Antibody Fv mutations against a Bacteroidota anti-sigma factor antagonist

The target is an anti-sigma factor antagonist from Bacteroidota, possibly a single domain of it: MNITESKAGEINIVSIEGRLDTTNYGELEHHLSSLTDNDEVQILLDLSQLEYISSSGLRILLMFLKKIKAAEGRFMLCSMSNDIKEIFEISGFINIFEIFDDQEAALK

The starting Fv, numbered sequentially along each chain: VH: EVQLVESGGGLVQPGGSLRLSCAASGFSSDDYGMHWVRQAPGKGLEWVASIILSVGLTSYADSVKGRFTISADTSKNTAYLQMNSLRAEDTAVYYCARENDDSEYPGPQRYAYYWGQGTLVTVSS VL: DIQMTQSPSSLSASVGDRVTITCRASQSISDEEFAWYQQKPGKAPKLLIYSASILQSGVPSRFSGSRSGTDFTLTISSLQPEDFATYYCQQSYLFQTWTFGQGTKVELK

Modelled complex:
Amino acid sequence: MNITESKAGEINIVSIEGRLDTTNYGELEHHLSSLTDNDEVQILLDLSQLEYISSSGLRILLMFLKKIKAAEGRFMLCSMSNDIKEIFEISGFINIFEIFDDQEAALK
Amino acid sequence: EVQLVESGGGLVQPGGSLRLSCAASGFSSDDYGMHWVRQAPGKGLEWVASIILSVGLTSYADSVKGRFTISADTSKNTAYLQMNSLRAEDTAVYYCARENDDSEYPGPQRYAYYWGQGTLVTVSS
Amino acid sequence: DIQMTQSPSSLSASVGDRVTITCRASQSISDEEFAWYQQKPGKAPKLLIYSASILQSGVPSRFSGSRSGTDFTLTISSLQPEDFATYYCQQSYLFQTWTFGQGTKVELK
């Protein structure tokens, strides 16, 4: 799994490539914790290169949704493939996250 | 000390209703699930319904969809199961179960770490 | 819906026997979505093994869990008197549903 960060104005863009599962969810947790611990709580997670997400990956997203909401921030997701979108639909997570078609839609 | 206490079981006629409660104590988080699992006399475990307390996300077994409603009051750490249109096959001991909210292992809704002692629901004419 | 099929539905064994119980999932699931429970008569179930192979705190080392594909296995290496119980497997795929296997009753004979 590869994680890259960039910034658009005050929004931190975190891009994930590959698989988010039990073997590597800690790396994403570290990146997001680093941002939230420094009061960077405007976060866009770009899922365009995400190939798979497990239950432990979904759990990390839920934990950070709660953490960012408590800090009065904003946690956005974008660019899901159909396979990832199906996982979010199955889990019911499609209805609890702010989800956009792409970065352009999220950054408006 | 973590405790789950079910209440509200009893004898009810077919077509009737009951509301079960599961009061949880000793928990510090609401981002884990609460679950109802039932066991008919002499039978196996059957999952009934789940709720993730922090977001109110619910799910139900097909056998109870449209008849049962799970809900929660997070200020009281209490989950509820409203059971309507009860049938004889709903006769069971109803267990409340909860995931571990103090785990260093982030595995949501996968394990029932804590169980209540159960409350009996009997649906009989 | 993921179905969990346990085998056998019951077995008789003596103290000291090696006991093996299998649970088959109807589709692939990850280890973290699978657990084993023990239930004694008149008691609530007890979590025994989580993430397919990790023993819950306080569970004796004679219990073990393993996986091959969609087949999950619970093994008791040397059965003890307190191990006569019913064992259930469980899946929790993607937060949606829990499914228990139908149970395996382990009896003294």
């Amino acid at each position: 799994m590869n994680i890259t960060e960039s910034k658009a104005g005050e929004i931190n863009i975190v891009s994930i490539e590959g698989r988010l599962d039990t073997t590597n969810y800690g790396e994403l947790e570290h990146h997001l914790s680093s941002l939230t611990d420094n009061d960077e709580v405007q976060i866009l997670l770009d899922l365009s290169q995400l190939e798979y997400i497990s239950s432990s990956g979904l759990r990390i997203l839920l934990m950070f949704l709660k953490k960012i909401k408590a800090a009065e921030g904003r946690f956005m997701l974008c660019s899901m493939s159909n396979d990832i979108k199906e996982i979010f639909e199955i889990s019911g997570f499609i209805n609890i996250f702010e989800i956009f078609d792409d970065q352009e839609a999220a950054l408006k | 000390e973590v405790q789950l206490v079910e209440s509200g079981g009893g004898l009810v006629q077919p077509g009737g209703s009951l509301r079960l409660s599961c009061a949880a104590s000793g928990f510090s988080s609401d981002d884990y699930g609460m679950h109802w699992v039932r066991q008919a006399p002499g039978k196996g475990l059957e999952w009934v319904a789940s709720i993730i307390l922090s977001v109110g996300l619910t799910s139900y077994a097909d056998s109870v969809k449209g008849r049962f409603t799970i809900s929660a009051d997070t200020s009281k750490n209490t989950a509820y199961l409203q059971m309507n249109s009860l049938r004889a096959e709903d006769t069971a001991v109803y267990y409340c179960a909860r995931e571990n909210d103090d785990s260093e292992y982030p595995g949501p809704q996968r394990y029932a770490y804590y169980w209540g002692q159960g409350t009996l629901v009997t649906v009989s004419s | 819906d993921i179905q969990m099929t346990q085998s056998p539905s019951s077995l008789s064994a003596s103290v000291g026997d090696r006991v093996t119980i299998t649970c088959r999932a109807s589709q692939s699931i990850s280890d973290e979505e699978f657990a084993w429970y023990q239930q004694k008569p008149g008691k609530a179930p007890k979590l025994l093994i989580y993430s397919a192979s990790i023993l819950q705190s306080g569970v004796p080392s004679r219990f073990s869990g393993s996986r091959s594909g969609t087949d999950f296995t619970l093994t008791i290496s040397s059965l003890q008197p307190e191990d006569f119980a019913t064992y259930y497997c469980q899946q929790s795929y993607l937060f949606q549903t829990w499914t228990f296997g139908q149970g395996t009753k382990v009896e003294l004979k």

All structures and binding changes here come from computational prediction, and none is measured at the bench.

The first mutant combines heavy G107V, light Y93R and light T97V. Heavy G107 grazes target R59, while the two CDR-L3 residues have no stable contact. Predicted affinity rises, and this becomes the working design. Heavy V107 packs against target R59, light R93 packs and hydrogen-bonds with target Y52, and light V97 brushes target I90 and S91. Heavy R110 also gains a hydrogen bond to target S55. The added contact probably helps, though no single mutation can be credited.

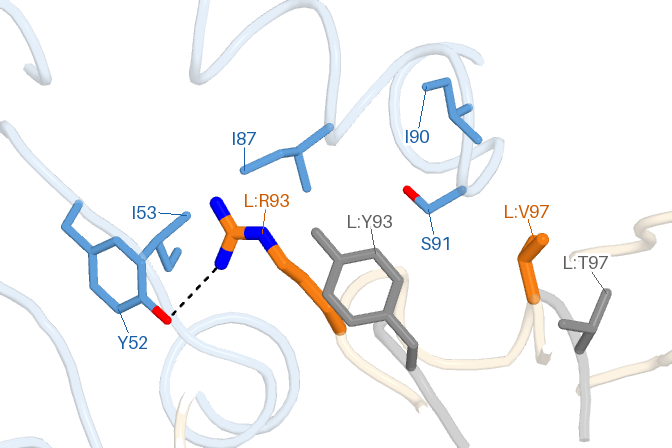
Light Y93R and T97V near target Y52, I90 and S91, with old side chains gray, new ones orange and target residues blue. These views use one predicted model apiece and draw its polar contacts as dashes; only those that persist from model to model count as bonds in the text.

Next come heavy D31V, heavy V55L and light E32Q. Heavy D31 forms a salt bridge with target K66, heavy V55 rests on target L62, L65 and I96, and light E32 packs on target T22 and hydrogen-bonds to S54 and S56. Predicted affinity falls sharply, and the mutant is dropped. It cannot be placed reliably on the target. Removing two engaged carboxylates is a plausible cause, as is crowding by the leucine.

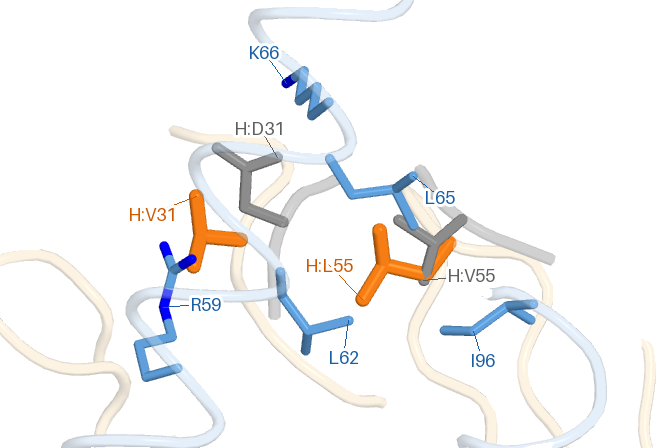
Heavy V55L and D31V, laid onto the earlier pose, near target L62, L65, K66 and I96.

Heavy L57H changes a CDR-H2 leucine lying against target G92, F93 and I96. The result is a steep fall in predicted affinity, so leucine stays. No dependable binding pose emerges, and a polar imidazole likely suits this greasy patch poorly.

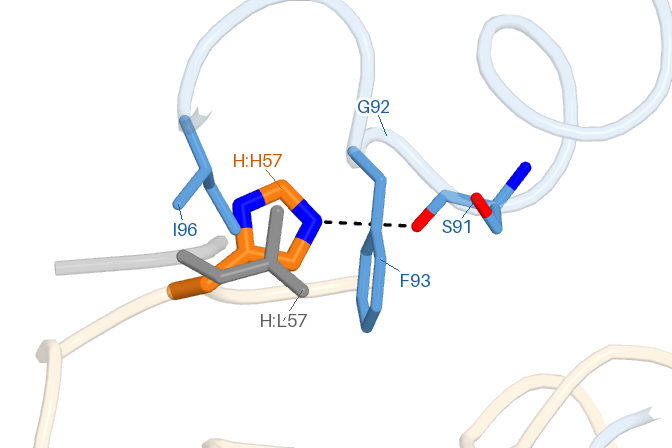
Heavy L57H beside target G92, F93 and I96.

Heavy P108E replaces a CDR-H3 proline that packs against target R59. Predicted affinity rises, and the working design takes the glutamate. It only skims target T22, so direct contacts do not explain the gain. A freer backbone, or negative charge in the vicinity of target R59, may contribute.

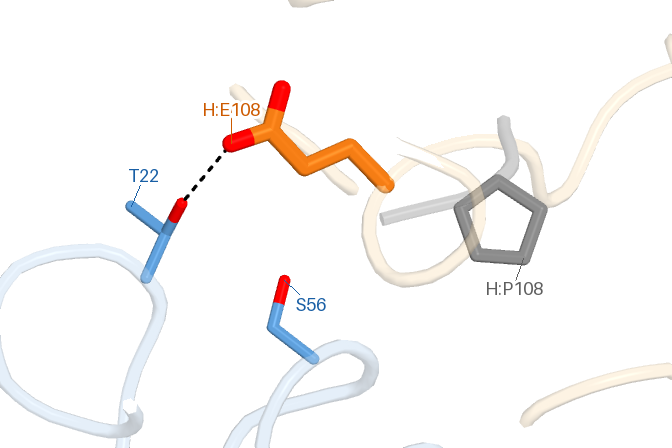
Heavy P108E near target T22 and S56, with the old binder laid onto the new pose.

Heavy Y32L is paired with light S92D. The old residues make glancing contact with target R59 and S55, respectively. Predicted affinity falls, and neither is kept. Heavy L32 still grazes target R59, but light D92 loses contact, and light E33 gives up its hydrogen bond to the target S55 backbone. The neighbouring loops may have shifted.

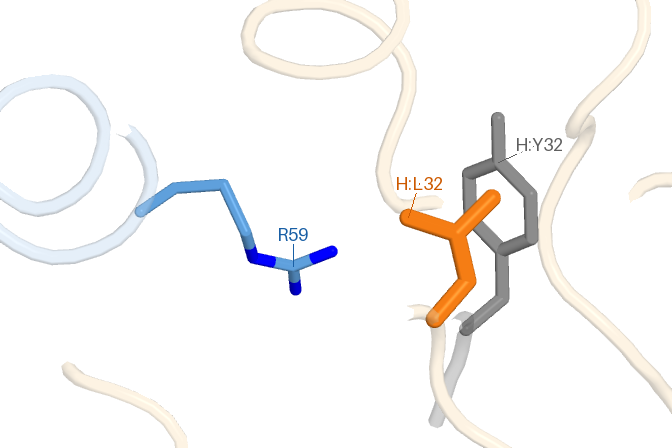
Heavy Y32L beside target R59.

Light S92P alters that same serine, at the fringe of target S55, on its own. Predicted affinity falls a long way, and serine is retained. The proline makes no lasting contact, and light E33 loses both its packing and its hydrogen bond at target S55. Both replacements tried here accompany loss of that bond, suggesting that serine supports the local loop arrangement.

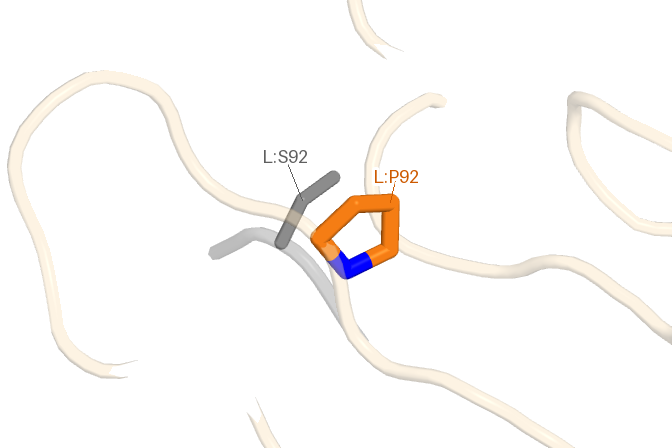
Light S92P, with the old binder laid onto the new pose and no target residue close enough to draw.

Light I29W and V97N change a CDR-L1 residue with no regular target contact and a valine that brushes target I90 and S91. A large fall in predicted affinity rules the pair out. The complex has no well-defined pose, and the old contacts say little about why. The bulky tryptophan might distort its loop.

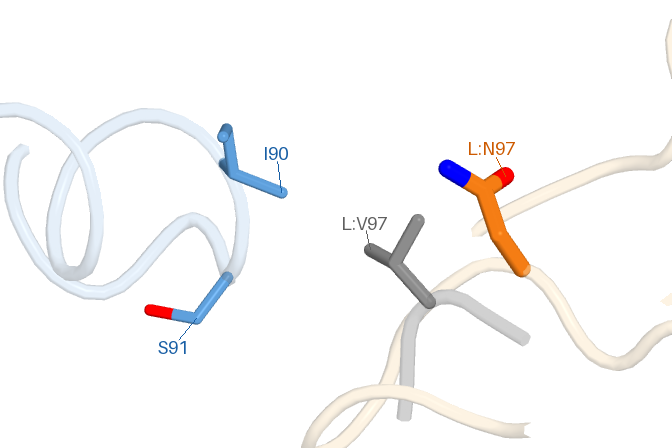
Light V97N near target I90 and S91.

Light R93Y and F95L come next. The arginine packs on target Y52 and hydrogen-bonds to the I53 backbone, while the phenylalanine sits among target L58, R59, L62 and F93. Predicted affinity falls, leaving the working design unchanged. Light Y93 keeps the backbone bond and lies against target S54, S55, L58 and I87, but light L95 loses touch with the target. The tyrosine's new packing apparently cannot make up for the vacated hydrophobic site.

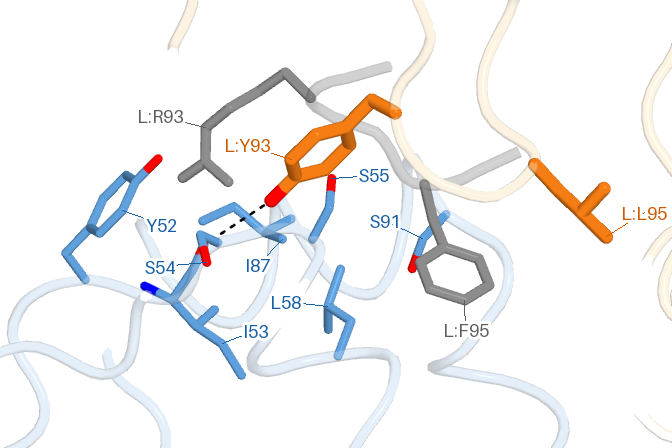
Light R93Y and F95L, with target Y52, I53, S55, L58 and I87.

Another mutant joins light R93Y to light L94A and Q96I. Light R93 holds target Y52 and I53, light L94 touches target I90, and light Q96 has no persistent partner. Here too predicted affinity falls, and the mutations are discarded. Light Y93 moves to target I90, light A94 meets target I87, I90 and S91, and light I96 packs on target S91. Giving up the arginine's contacts may outweigh these additions.

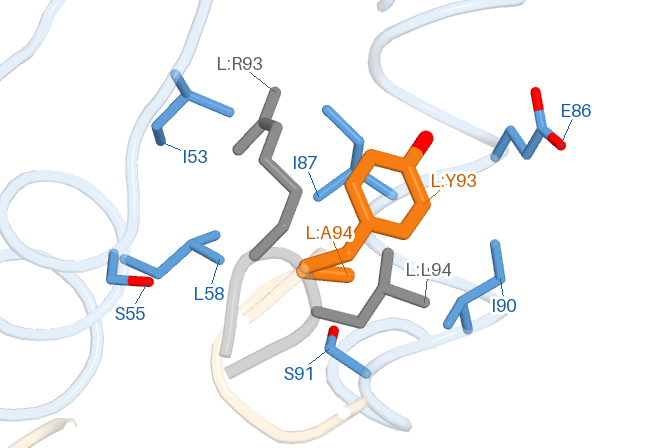
Light R93Y and L94A, with target I53, I87, I90 and S91.

Heavy E108I replaces the glutamate that skims target T22. Predicted affinity falls heavily, so glutamate remains. Isoleucine finds no steady partner, and heavy S59 loses its hydrogen bond to the target S91 backbone. With glutamate ahead of both proline and isoleucine, this position seems to prefer a polar or acidic side chain.

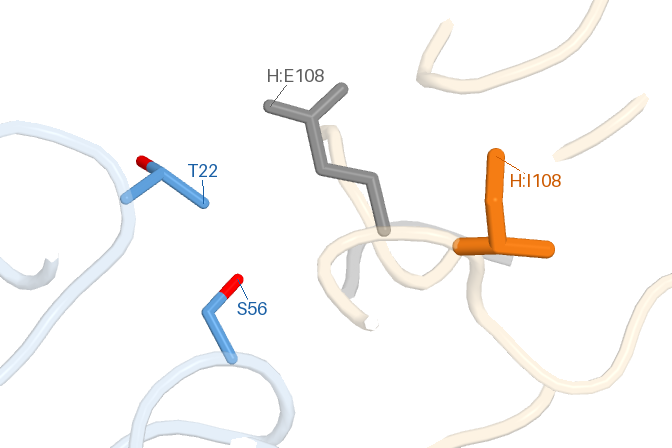
Heavy E108I near target T22 and S56.

Light I29V and E33D each shorten a CDR-L1 side chain. The isoleucine has no stable target contact, while the glutamate packs on target S55 and hydrogen-bonds to its backbone. The pair is set aside as predicted affinity falls. Light V29 stays out of contact, light D33 bonds to the target S55 side chain instead, and light R93 lets go of target Y52 and I53. Aspartate may be too short to preserve the original geometry.

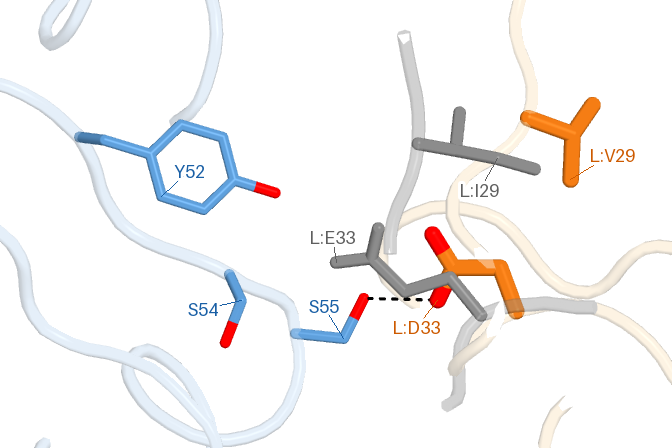
Light E33D and I29V near target Y52, S54 and S55.

Light L94A and F95L are now combined. The leucine touches target I90, and the phenylalanine contacts target L58, R59, L62 and F93. Predicted affinity rises strongly, giving a new working design. Light A94 packs on target I90 and S91, and light L95 on target S55, L58, R59 and F93. Light R93 adds target I87, light Q96 hydrogen-bonds to the target S91 backbone, and heavy E99 forms a salt bridge with target R59. The smaller side chains probably let CDR-L3 seat more closely. Each appeared earlier in a losing mutant containing light R93Y, so they may need each other, the arginine, or both.

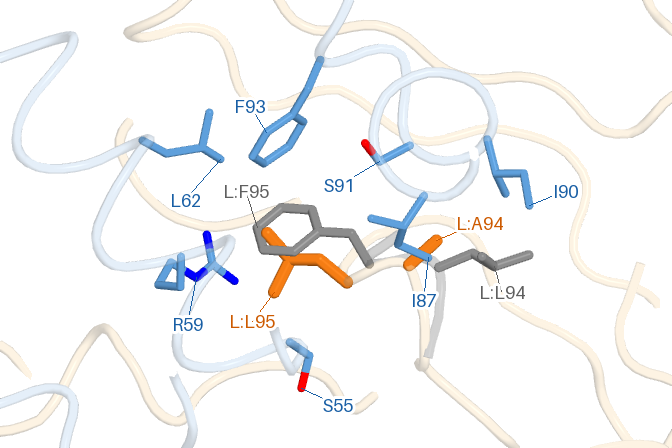
Light F95L and L94A among target S55, R59, I90, S91 and F93.

The next mutant carries heavy V55M, heavy P106W and light E33F. Heavy V55 lies against target L65, K66 and I96, heavy P106 grazes target R59, and light E33 bonds to the target S55 backbone. Predicted affinity falls steeply, and all three are rejected. No convincing pose is found. Each adds bulk, and phenylalanine also removes a hydrogen-bond acceptor, so any could be responsible.

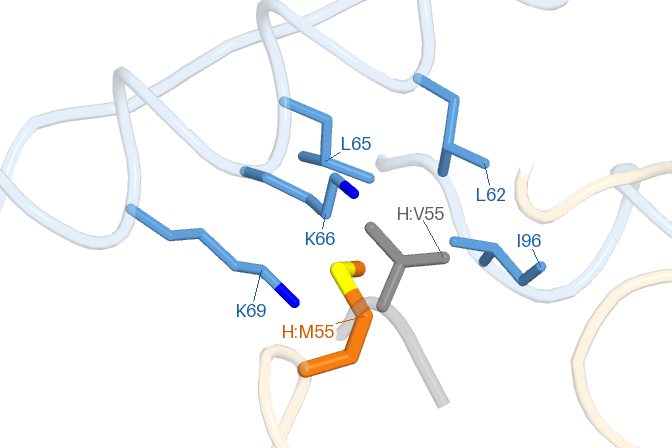
Heavy V55M near target L62, L65, K66 and I96.

Heavy S54R, heavy R110K and light L95M follow. Heavy S54 touches target K66, heavy R110 hydrogen-bonds to target S55 and S56, and light L95 packs on target S55, L58, R59 and F93. With a fall in predicted affinity, the working design stands. Heavy K110 and light M95 keep most of the old contacts, but heavy R54 puts positive charge beside target K66, which loses its salt bridge to heavy D30. Repulsion is a likely contributor, though it is not tested alone.

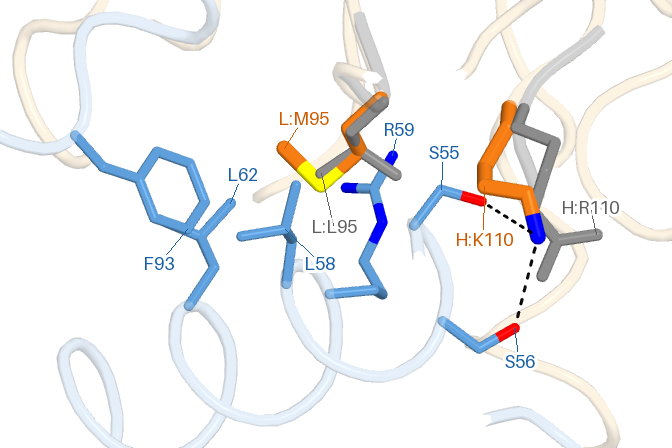
Light L95M and heavy R110K, with target S55, S56, L58, R59 and F93.

Light R93H replaces the arginine that packs on target Y52 and I87 and bonds to the I53 backbone. Predicted affinity falls, so arginine stays. Histidine keeps only target I87, and light E32 loses its bond to the target S56 backbone. Arginine's length and hydrogen-bond donors seem to span this site better than either ring tried.

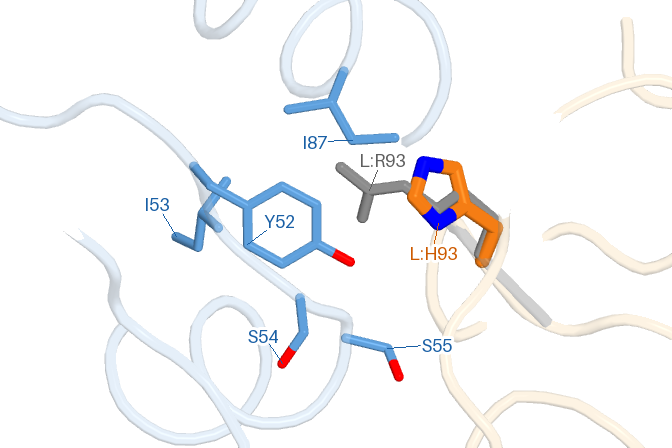
Light R93H near target Y52, I53 and I87.

Heavy E99Y changes the CDR-H3 glutamate paired with target R59. The fall in predicted affinity is large, and the mutation is not kept. Tyrosine has no consistent target contact, heavy D30 loses its salt bridge to target K66, and heavy V107 leaves target Y25. Losing the charge while adding a ring probably unsettles the heavy-chain loops.

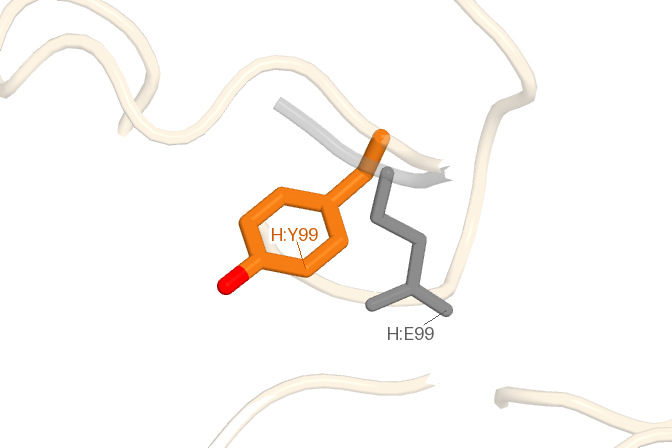
Heavy E99Y, with the old binder laid onto the new pose and no target residue close enough to draw.

The best design overall carries heavy G107V and P108E with light Y93R, L94A, F95L and T97V. Its modelled interface is confident, and its predicted affinity is far above that of the start.

The final sequence: VH: EVQLVESGGGLVQPGGSLRLSCAASGFSSDDYGMHWVRQAPGKGLEWVASIILSVGLTSYADSVKGRFTISADTSKNTAYLQMNSLRAEDTAVYYCARENDDSEYPVEQRYAYYWGQGTLVTVSS VL: DIQMTQSPSSLSASVGDRVTITCRASQSISDEEFAWYQQKPGKAPKLLIYSASILQSGVPSRFSGSRSGTDFTLTISSLQPEDFATYYCQQSRALQVWTFGQGTKVELK

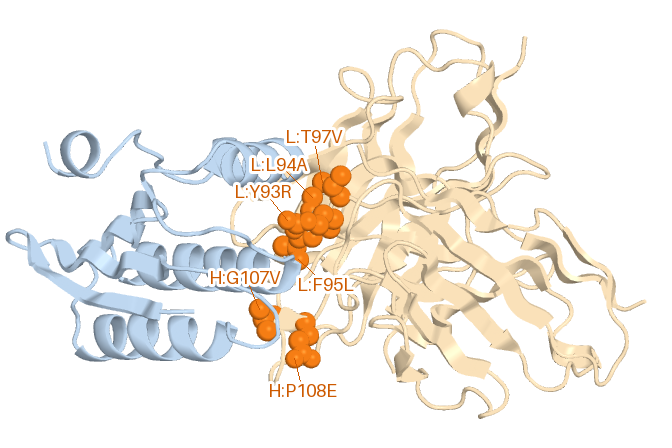
The final complex, with the target pale blue, the binder pale orange and side chains that differ from the start as orange spheres.

For this target, the predictions favor acidic partners for its basic residues: heavy D30 and D31 for target K66, and heavy E99 for target R59. They also favor glutamate at heavy 108, which hydrogen-bonds to target Y25 in the final model. Around target S54, S55 and S56, they favor long hydrogen-bonding side chains, supplied by light E32, light E33 and heavy R110, with light R93 reaching target Y52 and I53.

The hydrophobic surface appears to suit modest aliphatic residues. Heavy V55 and L57 cover target L65, F93 and I96, heavy V107 meets target Y25, R59 and I60, and light A94 and L95 together fit target I90, L58 and F93. The predictions argue against histidine at heavy 57, proline at light 92, rings at light 93 or heavy 99, and isoleucine at heavy 108. Less certainly, since these were tried only in combination, they discourage positive charge beside target K66 and extra bulk in the CDR-H2 and CDR-L1 loops.